Nanobody substitutions against the copper chaperone PCu(A)C

The target is the copper chaperone PCu(A)C from Deinococcus peraridilitoris.

Target sequence: MAAALAAVSPQASAQVRTPTMSPLQLQPTANGVMLVTTMTPRGAADTLQRAFVARHATNMLLCDPRCKPVNELPLGNPTAFGPSTSHRVIVGGKFQPGQKLHFIMQFASGVSVVEAVVTPNAP

Starting nanobody, numbered sequentially along the chain: QVQLVESGGGLVQAGGSLRLSCAASGFTYSFYVMHWYRQAPGKEREWVAAIIEPYGFTHYADSVKGRFTISRDNAKNTVYLQMNSLKPEDTAVYYCNVRRYRGGSTSDDYWGQGTQVTVSS

Predicted structure:
Amino acid sequence: MAAALAAVSPQASAQVRTPTMSPLQLQPTANGVMLVTTMTPRGAADTLQRAFVARHATNMLLCDPRCKPVNELPLGNPTAFGPSTSHRVIVGGKFQPGQKLHFIMQFASGVSVVEAVVTPNAP
Amino acid sequence: QVQLVESGGGLVQAGGSLRLSCAASGFTYSFYVMHWYRQAPGKEREWVAAIIEPYGFTHYADSVKGRFTISRDNAKNTVYLQMNSLKPEDTAVYYCNVRRYRGGSTSDDYWGQGTQVTVSS
């Protein structure tokens, strides 16, 4: 198999190009929730340009090791999100257990929407 | 049975405008994203714009932001792409796509046949 050309051209260029995600989990913060997931770009590297839930403020942070607000998050393959990672997304507000949220993810590659439910009990 | 039919492509001089239409049928989804993609000769297909239903939120690729506008006519189940200030670099086949989200990260994709846009210098 020709390694360089065959690995990218046939599958990556044809269809959906937004990253895949592991099941999204929500971890409480002082004033909201933090997204816990792993994002895997589908071919070329990607960038998370905005992540939000309608009517809630969202902050994206890049941490190394200090956290700074950023306007976008570069995505490697794969990229972990959560409290012990360099990539953090915090959604502000009060959330009820059982509340269904549509997380709208805007990537350089396109748009993805993920449904998540606020769990009744945090571990 | 999902069918997407694009129209409105053509030849236009640089600086001009075109409006593309995507007539959709065969689905009654309450939660979905309509996209425009484009593919120039010798290049990979690239995302252009999205409208997220039922919310009406829009998102654009950086290369078209400020020049292109995606919109939807709910009564006609038709999505539009208004393309202003066209450049030769916008020359491509433009494709309509509907992406249905079924929970988690699971989605279904449906594509139209494409419409050619050619921008002369």

All structures and binding effects here are computed predictions, so experiments might show something different.

Q: Do R99W and Y101F leave binding intact?

A: No, they are predicted to impair it severely. In the starting nanobody's CDR3, Arg99 rests against target Val16, while Tyr101 hydrogen-bonds to the backbone of target Val111 and touches Ser112 and Val113. The pair swaps a flexible, charged side chain for a bulky ring and removes a hydroxyl. No reliable binding arrangement emerges, so neither substitution can be singled out.

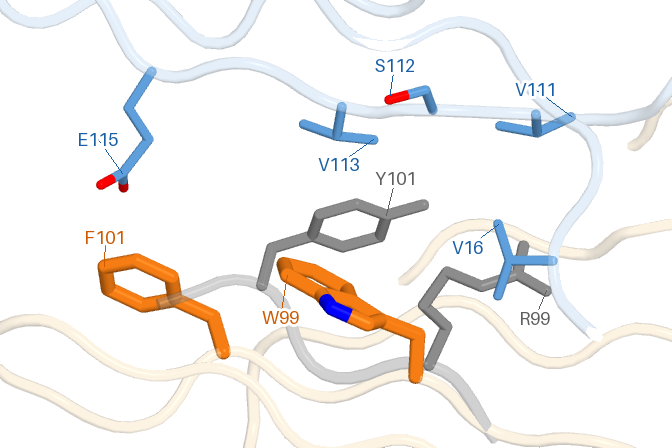
R99W and Y101F overlaid on the earlier pose near target Val16 and Val111 to Val113, with old side chains gray, new ones orange and target residues blue. These views use one predicted model apiece and draw its polar contacts as dashes; the text goes by what most predictions agree on, which may be fewer bonds.

Q: Is the variant with Y55E and Y101F a stronger binder?

A: No, it is predicted to be far weaker than the current lead, still the starting design. Tyr55 in CDR2 lies against target His102 and hydrogen-bonds to it. Glutamate can accept hydrogen bonds but has no ring, which may matter here, although the tyrosine at 101 changes too. The variant's placement is too uncertain to read new contacts.

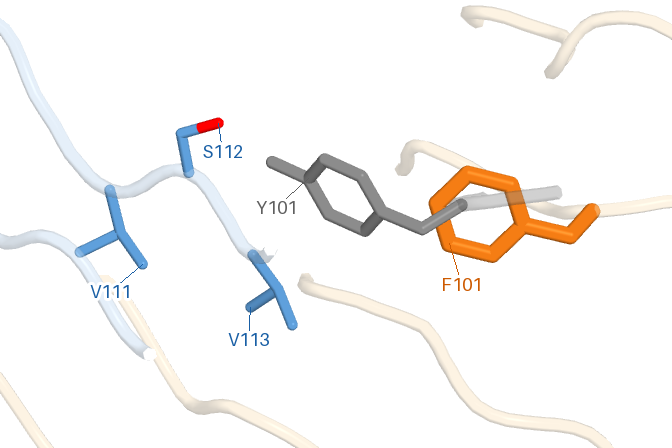
Y101F overlaid on the earlier pose, with target Val111, Ser112 and Val113.

Q: If we make H59Y and Y101W, do we lose affinity?

A: Yes, predicted affinity falls sharply. His59 in CDR2 hydrogen-bonds to target Gln106 and also touches Val111, the residue whose backbone Tyr101 engages. Both replacements are larger, so crowding is a possible explanation, but the variant has no dependable modelled fit to confirm it.

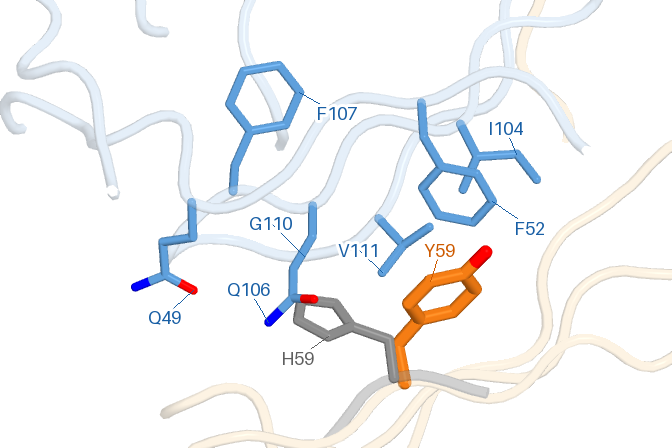
H59Y with target Phe52, Ile104, Gln106 and Val111.

Q: How would you describe the impact of F31L and D109N on binding?

A: Negligible, going by the prediction, and the lead stays. Leu31 in CDR1 touches target His102 and Val113 just as Phe31 does, suggesting that a hydrophobic side chain need not be aromatic here. Nanobody position 109 in CDR3 only grazes target Val16, whether charged or neutral. Nanobody Phe57 also loses contact with target Ala54.

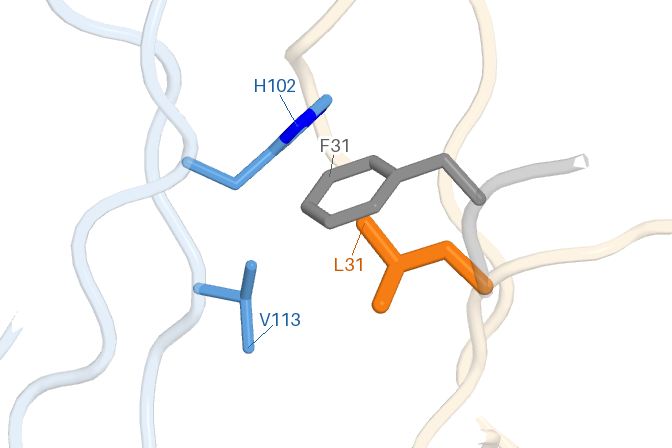
F31L with target His102 and Val113.

Q: Are H35G and Y55K something I'd regret ordering, binding-wise?

A: Probably; predicted binding gets much worse, with no clear docking position. His35, at the end of CDR1, only brushes target Val111, but glycine removes the side chain altogether and could loosen the nanobody's own structure. Lysine at 55 replaces the ring against target His102 with a flexible, positive chain. Either could be responsible.

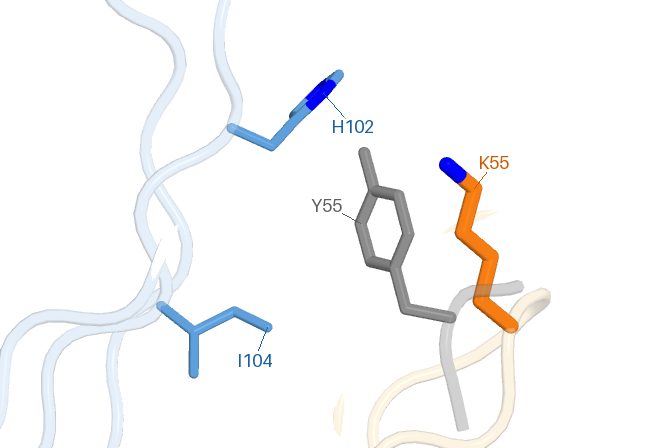
Y55K with target His102 and Ile104.

Q: Do Y55R and G104K leave binding intact?

A: No, modelled binding suffers badly, and the complex cannot be placed with confidence. Nanobody Gly104 in CDR3 skims target Val114 and Glu115, and lysine there adds bulk and restricts the backbone. Glutamate, lysine and arginine at 55 have now all appeared in much weaker variants. That hints that target His102 prefers tyrosine to a charged neighbor, though each came with another substitution.

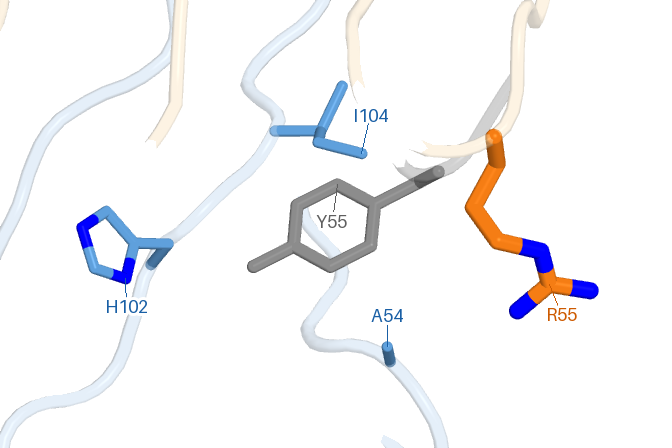
Y55R with target Ala54, His102 and Ile104.

Q: Is the variant with F57I and D109E a stronger binder?

A: No, it is expected to be weaker. Phe57 in CDR2 spans target Phe52, Ala54 and Ile104, whereas Ile57 reaches only Phe52. Nanobody Glu109 gives up the faint contact that aspartate has with target Val16. The variant touches less of the target, but that alone does not show which substitution hurts, or that 57 needs a large side chain.

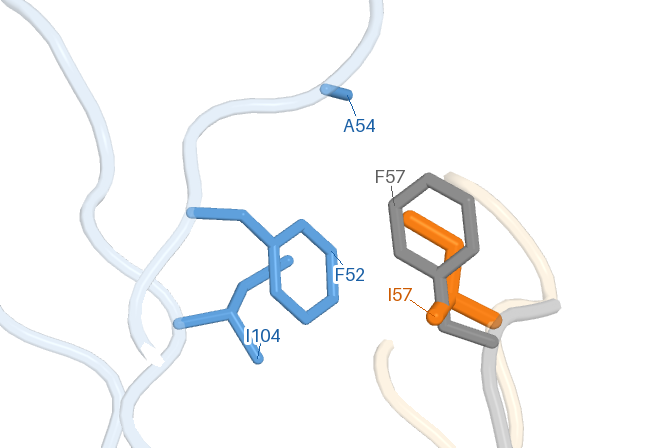
F57I with target Phe52, Ala54 and Ile104.

Q: If we make R99W and S105P, do we lose affinity?

A: Yes, the predicted loss is large, and no trustworthy complex results. Ser105 in CDR3 has only a glancing contact with target Met21, but proline would constrain the loop. This is the second steep drop involving Trp99, so a bulky ring may be a poor replacement for arginine beside target Val16, though it is never tested alone.

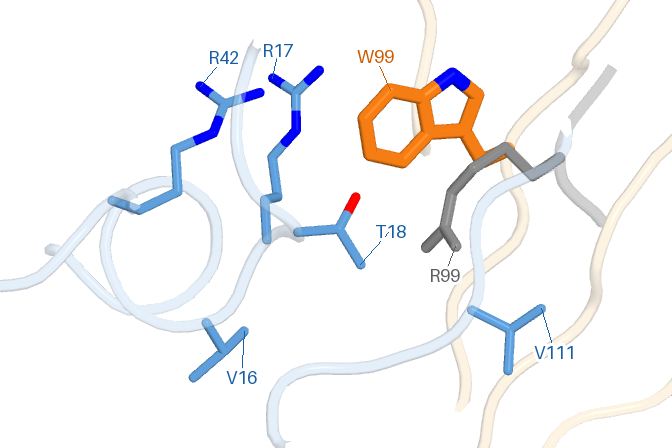
R99W with target Val16, Arg17, Thr18, Arg42 and Val111.

Q: How would you describe the impact of I52V and F57S on binding?

A: Strongly positive in the prediction, and this variant becomes the current lead. Both CDR2 side chains shrink. Ile52 touches target Ile104 and Val111, while Val52 touches Ile104 and Val113. Ser57 trades the broad contact of phenylalanine for a light brush with target Phe52 and Ile104.

The gains appear in the framework: Tyr37 now hydrogen-bonds to the backbone of target Ser109, and the backbone of Tyr60 to target Gln106. Nanobody His59 stops leaning on Gln106, instead bonding to target Arg50 and touching Phe52, Ile104 and Val111. A slimmer CDR2 may let the nanobody settle into a better position. Since the smaller Ile57 brought no gain earlier, the benefit may depend on serine, on Val52 or on both.

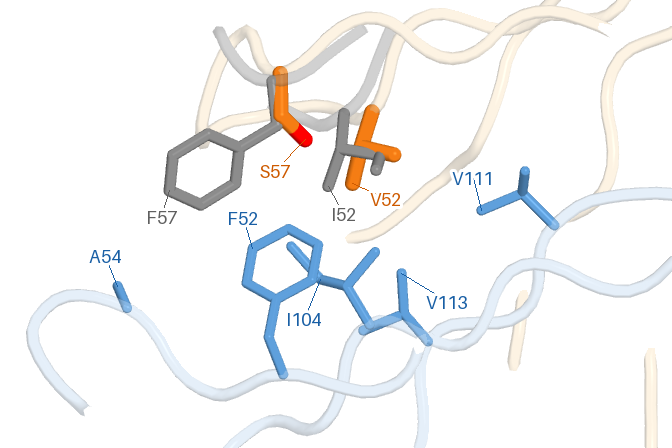
I52V and F57S with target Phe52, Ala54, Ile104, Val111 and Val113.

Q: Are F31P and V52N something I'd regret ordering, binding-wise?

A: Probably; binding is computed to be far worse than the current lead's, with no settled fit. Proline removes the CDR1 ring that meets target His102 and stiffens the backbone. Asparagine puts a polar amide where Val52 meets the hydrophobic target residues Ile104 and Val113. Both are plausible causes.

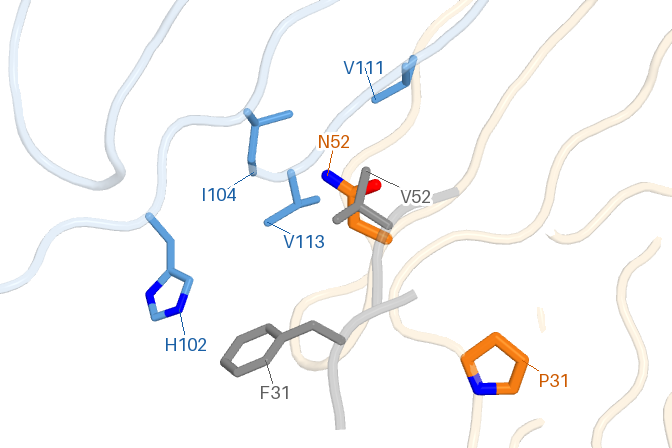
V52N and F31P overlaid on the earlier pose, with target His102, Ile104, Val111 and Val113.

Q: Do H59L and S105L leave binding intact?

A: Yes, predicted binding is essentially untouched, and the lead is unchanged. Leu59 cannot make histidine's hydrogen bond to target Arg50, but it keeps the contacts with Phe52, Ile104 and Val111 and adds Gln106, which may compensate. In CDR3, Ser105 sits against target Thr20, whereas Leu105 just grazes Met21. Nanobody Tyr101 picks up contact with target His102.

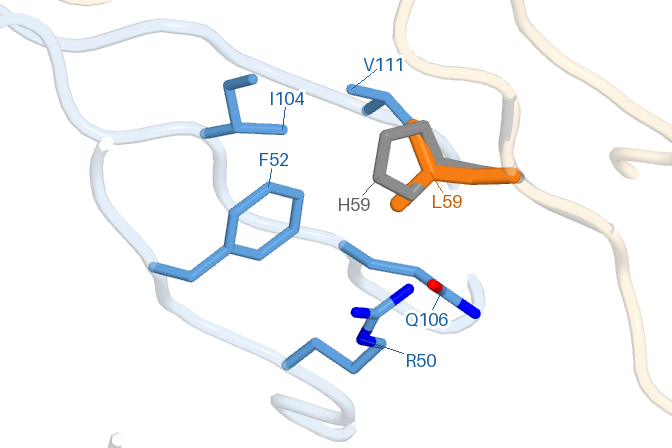
H59L with target Arg50, Phe52, Ile104, Gln106 and Val111.

Q: Is the variant with F31L and Y101F a stronger binder?

A: Yes, it is predicted to be stronger, and it takes over as the current lead. Leu31 keeps the contact with target His102 and adds Val113. Phe101 touches target His102, Val113 and Glu115, where tyrosine touches only Val113. CDR3 also lines up along the target's strand: nanobody Gly104 and Thr106 form backbone-to-backbone hydrogen bonds with target Glu115 and Val113 respectively, and nanobody Ser105 meets target Val114.

Both substitutions appeared earlier without a gain, but with other partners and on the starting design. By this round Tyr101 has already lost its hydrogen bond to target Val111, so its hydroxyl may have become dispensable. The credit belongs to the pair, in this setting.

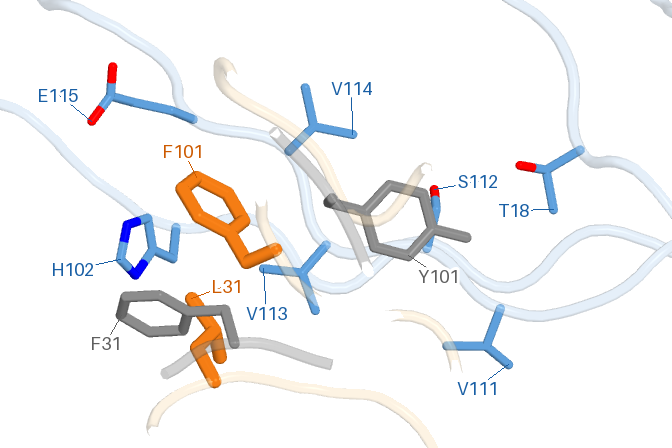
Y101F and F31L with target His102 and Val111 to Glu115.

Q: If we make V33I and F101L, do we lose affinity?

A: Yes, computed affinity drops steeply. Ile33 in CDR1 extends valine's contact with target Val111 to Ser112 and Val113. Leu101, however, holds only Val113, losing His102 and Glu115. Both CDR3 backbone pairings disappear, as does the contact of nanobody Ser105 with target Val114. The phenyl ring may support the loop in that position, or the larger Ile33 may push it away.

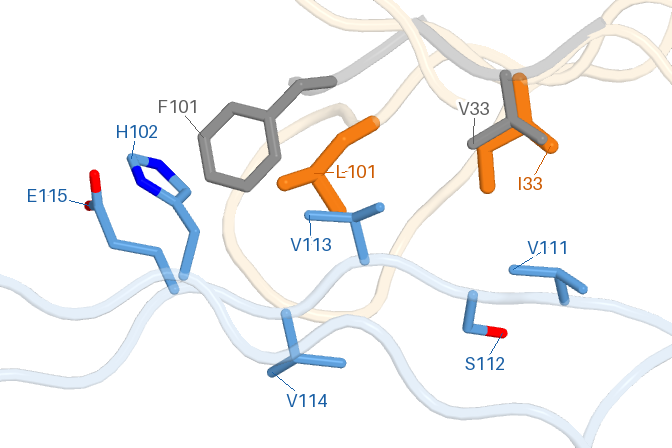
F101L and V33I with target His102 and Val111 to Glu115.

Q: How would you describe the impact of L31E and S105Y on binding?

A: Negative, according to the prediction. Leu31 touches target His102 and Val113, and Ser105 touches target Val114, but neither replacement keeps a lasting contact. Nanobody Tyr55 and Phe101 also lose their respective hydrogen bond and contact with His102, and nanobody Gly104 loses its pairing with target Glu115. A carboxylate probably suits this partly hydrophobic spot poorly, though Tyr105 may contribute.

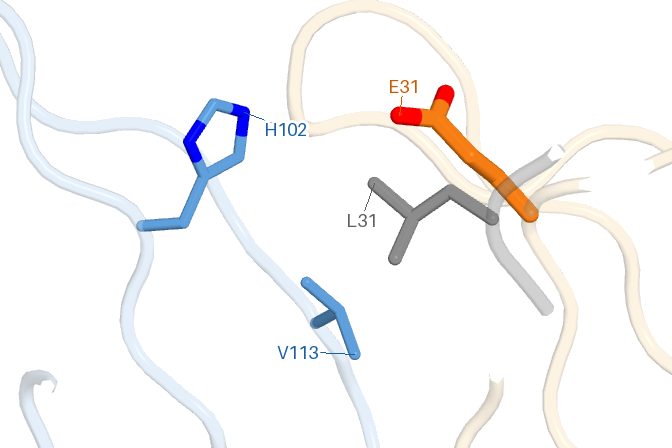
L31E with target His102 and Val113.

Q: Are V52N and R99T something I'd regret ordering, binding-wise?

A: Probably; expected binding is much worse, and the variant finds no convincing position. In the current lead, Val52 rests on target Ile104 and Arg99 hydrogen-bonds to the backbone of target Val16. Asparagine again makes 52 polar, and threonine is probably too short to replace arginine's bond. Both positions have fared badly before, so the cause stays ambiguous.

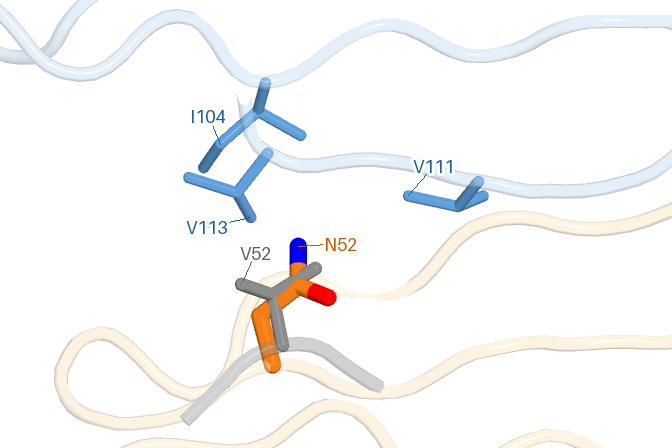
V52N overlaid on the earlier pose, with target Ile104, Val111 and Val113.

Q: Do H59L and S105W leave binding intact?

A: Yes, modelled binding is about the same, so neither is carried forward. Leu59 exchanges histidine's hydrogen bonds with target Arg50 and Gln106 for wider contact across Phe52, Ile104, Gln106 and Val111. Trp105 touches target Val114 as serine does, suggesting that bulk alone is no obstacle there. Nanobody Thr106 gains a hydrogen bond to target Ser112, while framework Trp47 loses contact with target Ser109.

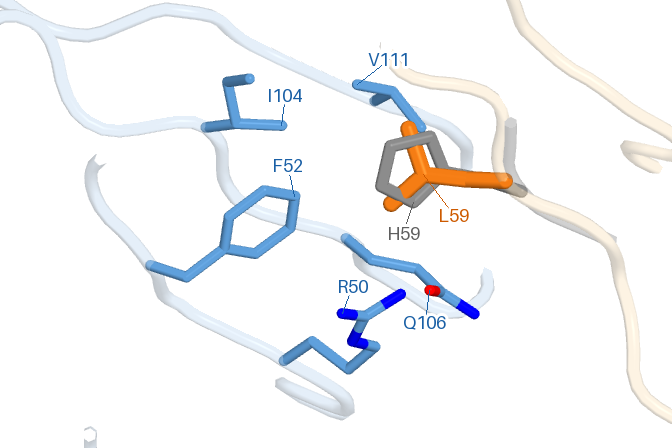
H59L with target Arg50, Phe52, Ile104, Gln106 and Val111.

Q: Which design comes out best overall?

A: The lead from round 12, carrying F31L, I52V, F57S and Y101F. Its predicted binding is far better than the starting nanobody's, and its interface is modelled with confidence.

Final sequence: QVQLVESGGGLVQAGGSLRLSCAASGFTYSLYVMHWYRQAPGKEREWVAAIVEPYGSTHYADSVKGRFTISRDNAKNTVYLQMNSLKPEDTAVYYCNVRRFRGGSTSDDYWGQGTQVTVSS

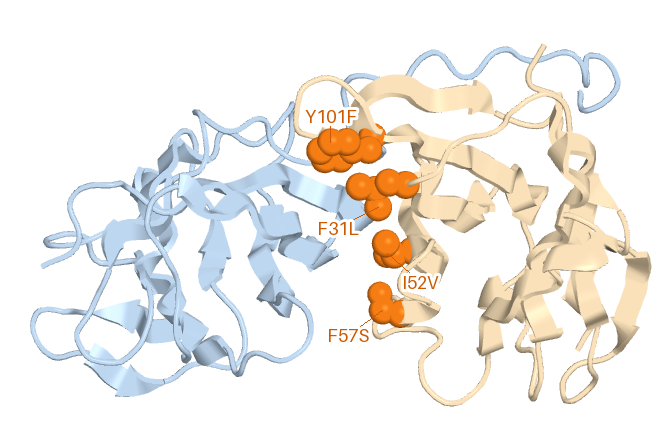
The whole final complex, with the target pale blue, the nanobody pale orange and the side chains that differ from the start as orange spheres.

Q: What does this target want from a binder?

A: The predictions favor covering the strand surface around target Phe52, His102, Ile104, Val111 and Val113 with well-fitted, mostly hydrophobic side chains. On the nanobody, that means leucine at 31 and phenylalanine at 101 against target His102 and Val113, Val33 on target Val111, and compact Val52, paired with a small serine at 57, near target Ile104. Tyr55 supplies a hydrogen bond to target His102, and position 59 accepts histidine or leucine.

They also favor hydrogen bonds to the target's backbone: nanobody Gly104 and Thr106 pair with target Glu115 and Val113, His35 bonds to target Val111, Arg99 to target Val16, and Tyr37 to target Val16 and Ser109. Framework Trp47 covers the target's turn at Ser109 and Gly110.

The predictions argue against charge at nanobody 31 or 55, asparagine at 52, proline at 31 or 105, replacing Arg99 or Gly104, and leucine or tryptophan at 101. All of these were tried in pairs, so each is a caution about the combinations tested, and a different partner or background could change the result.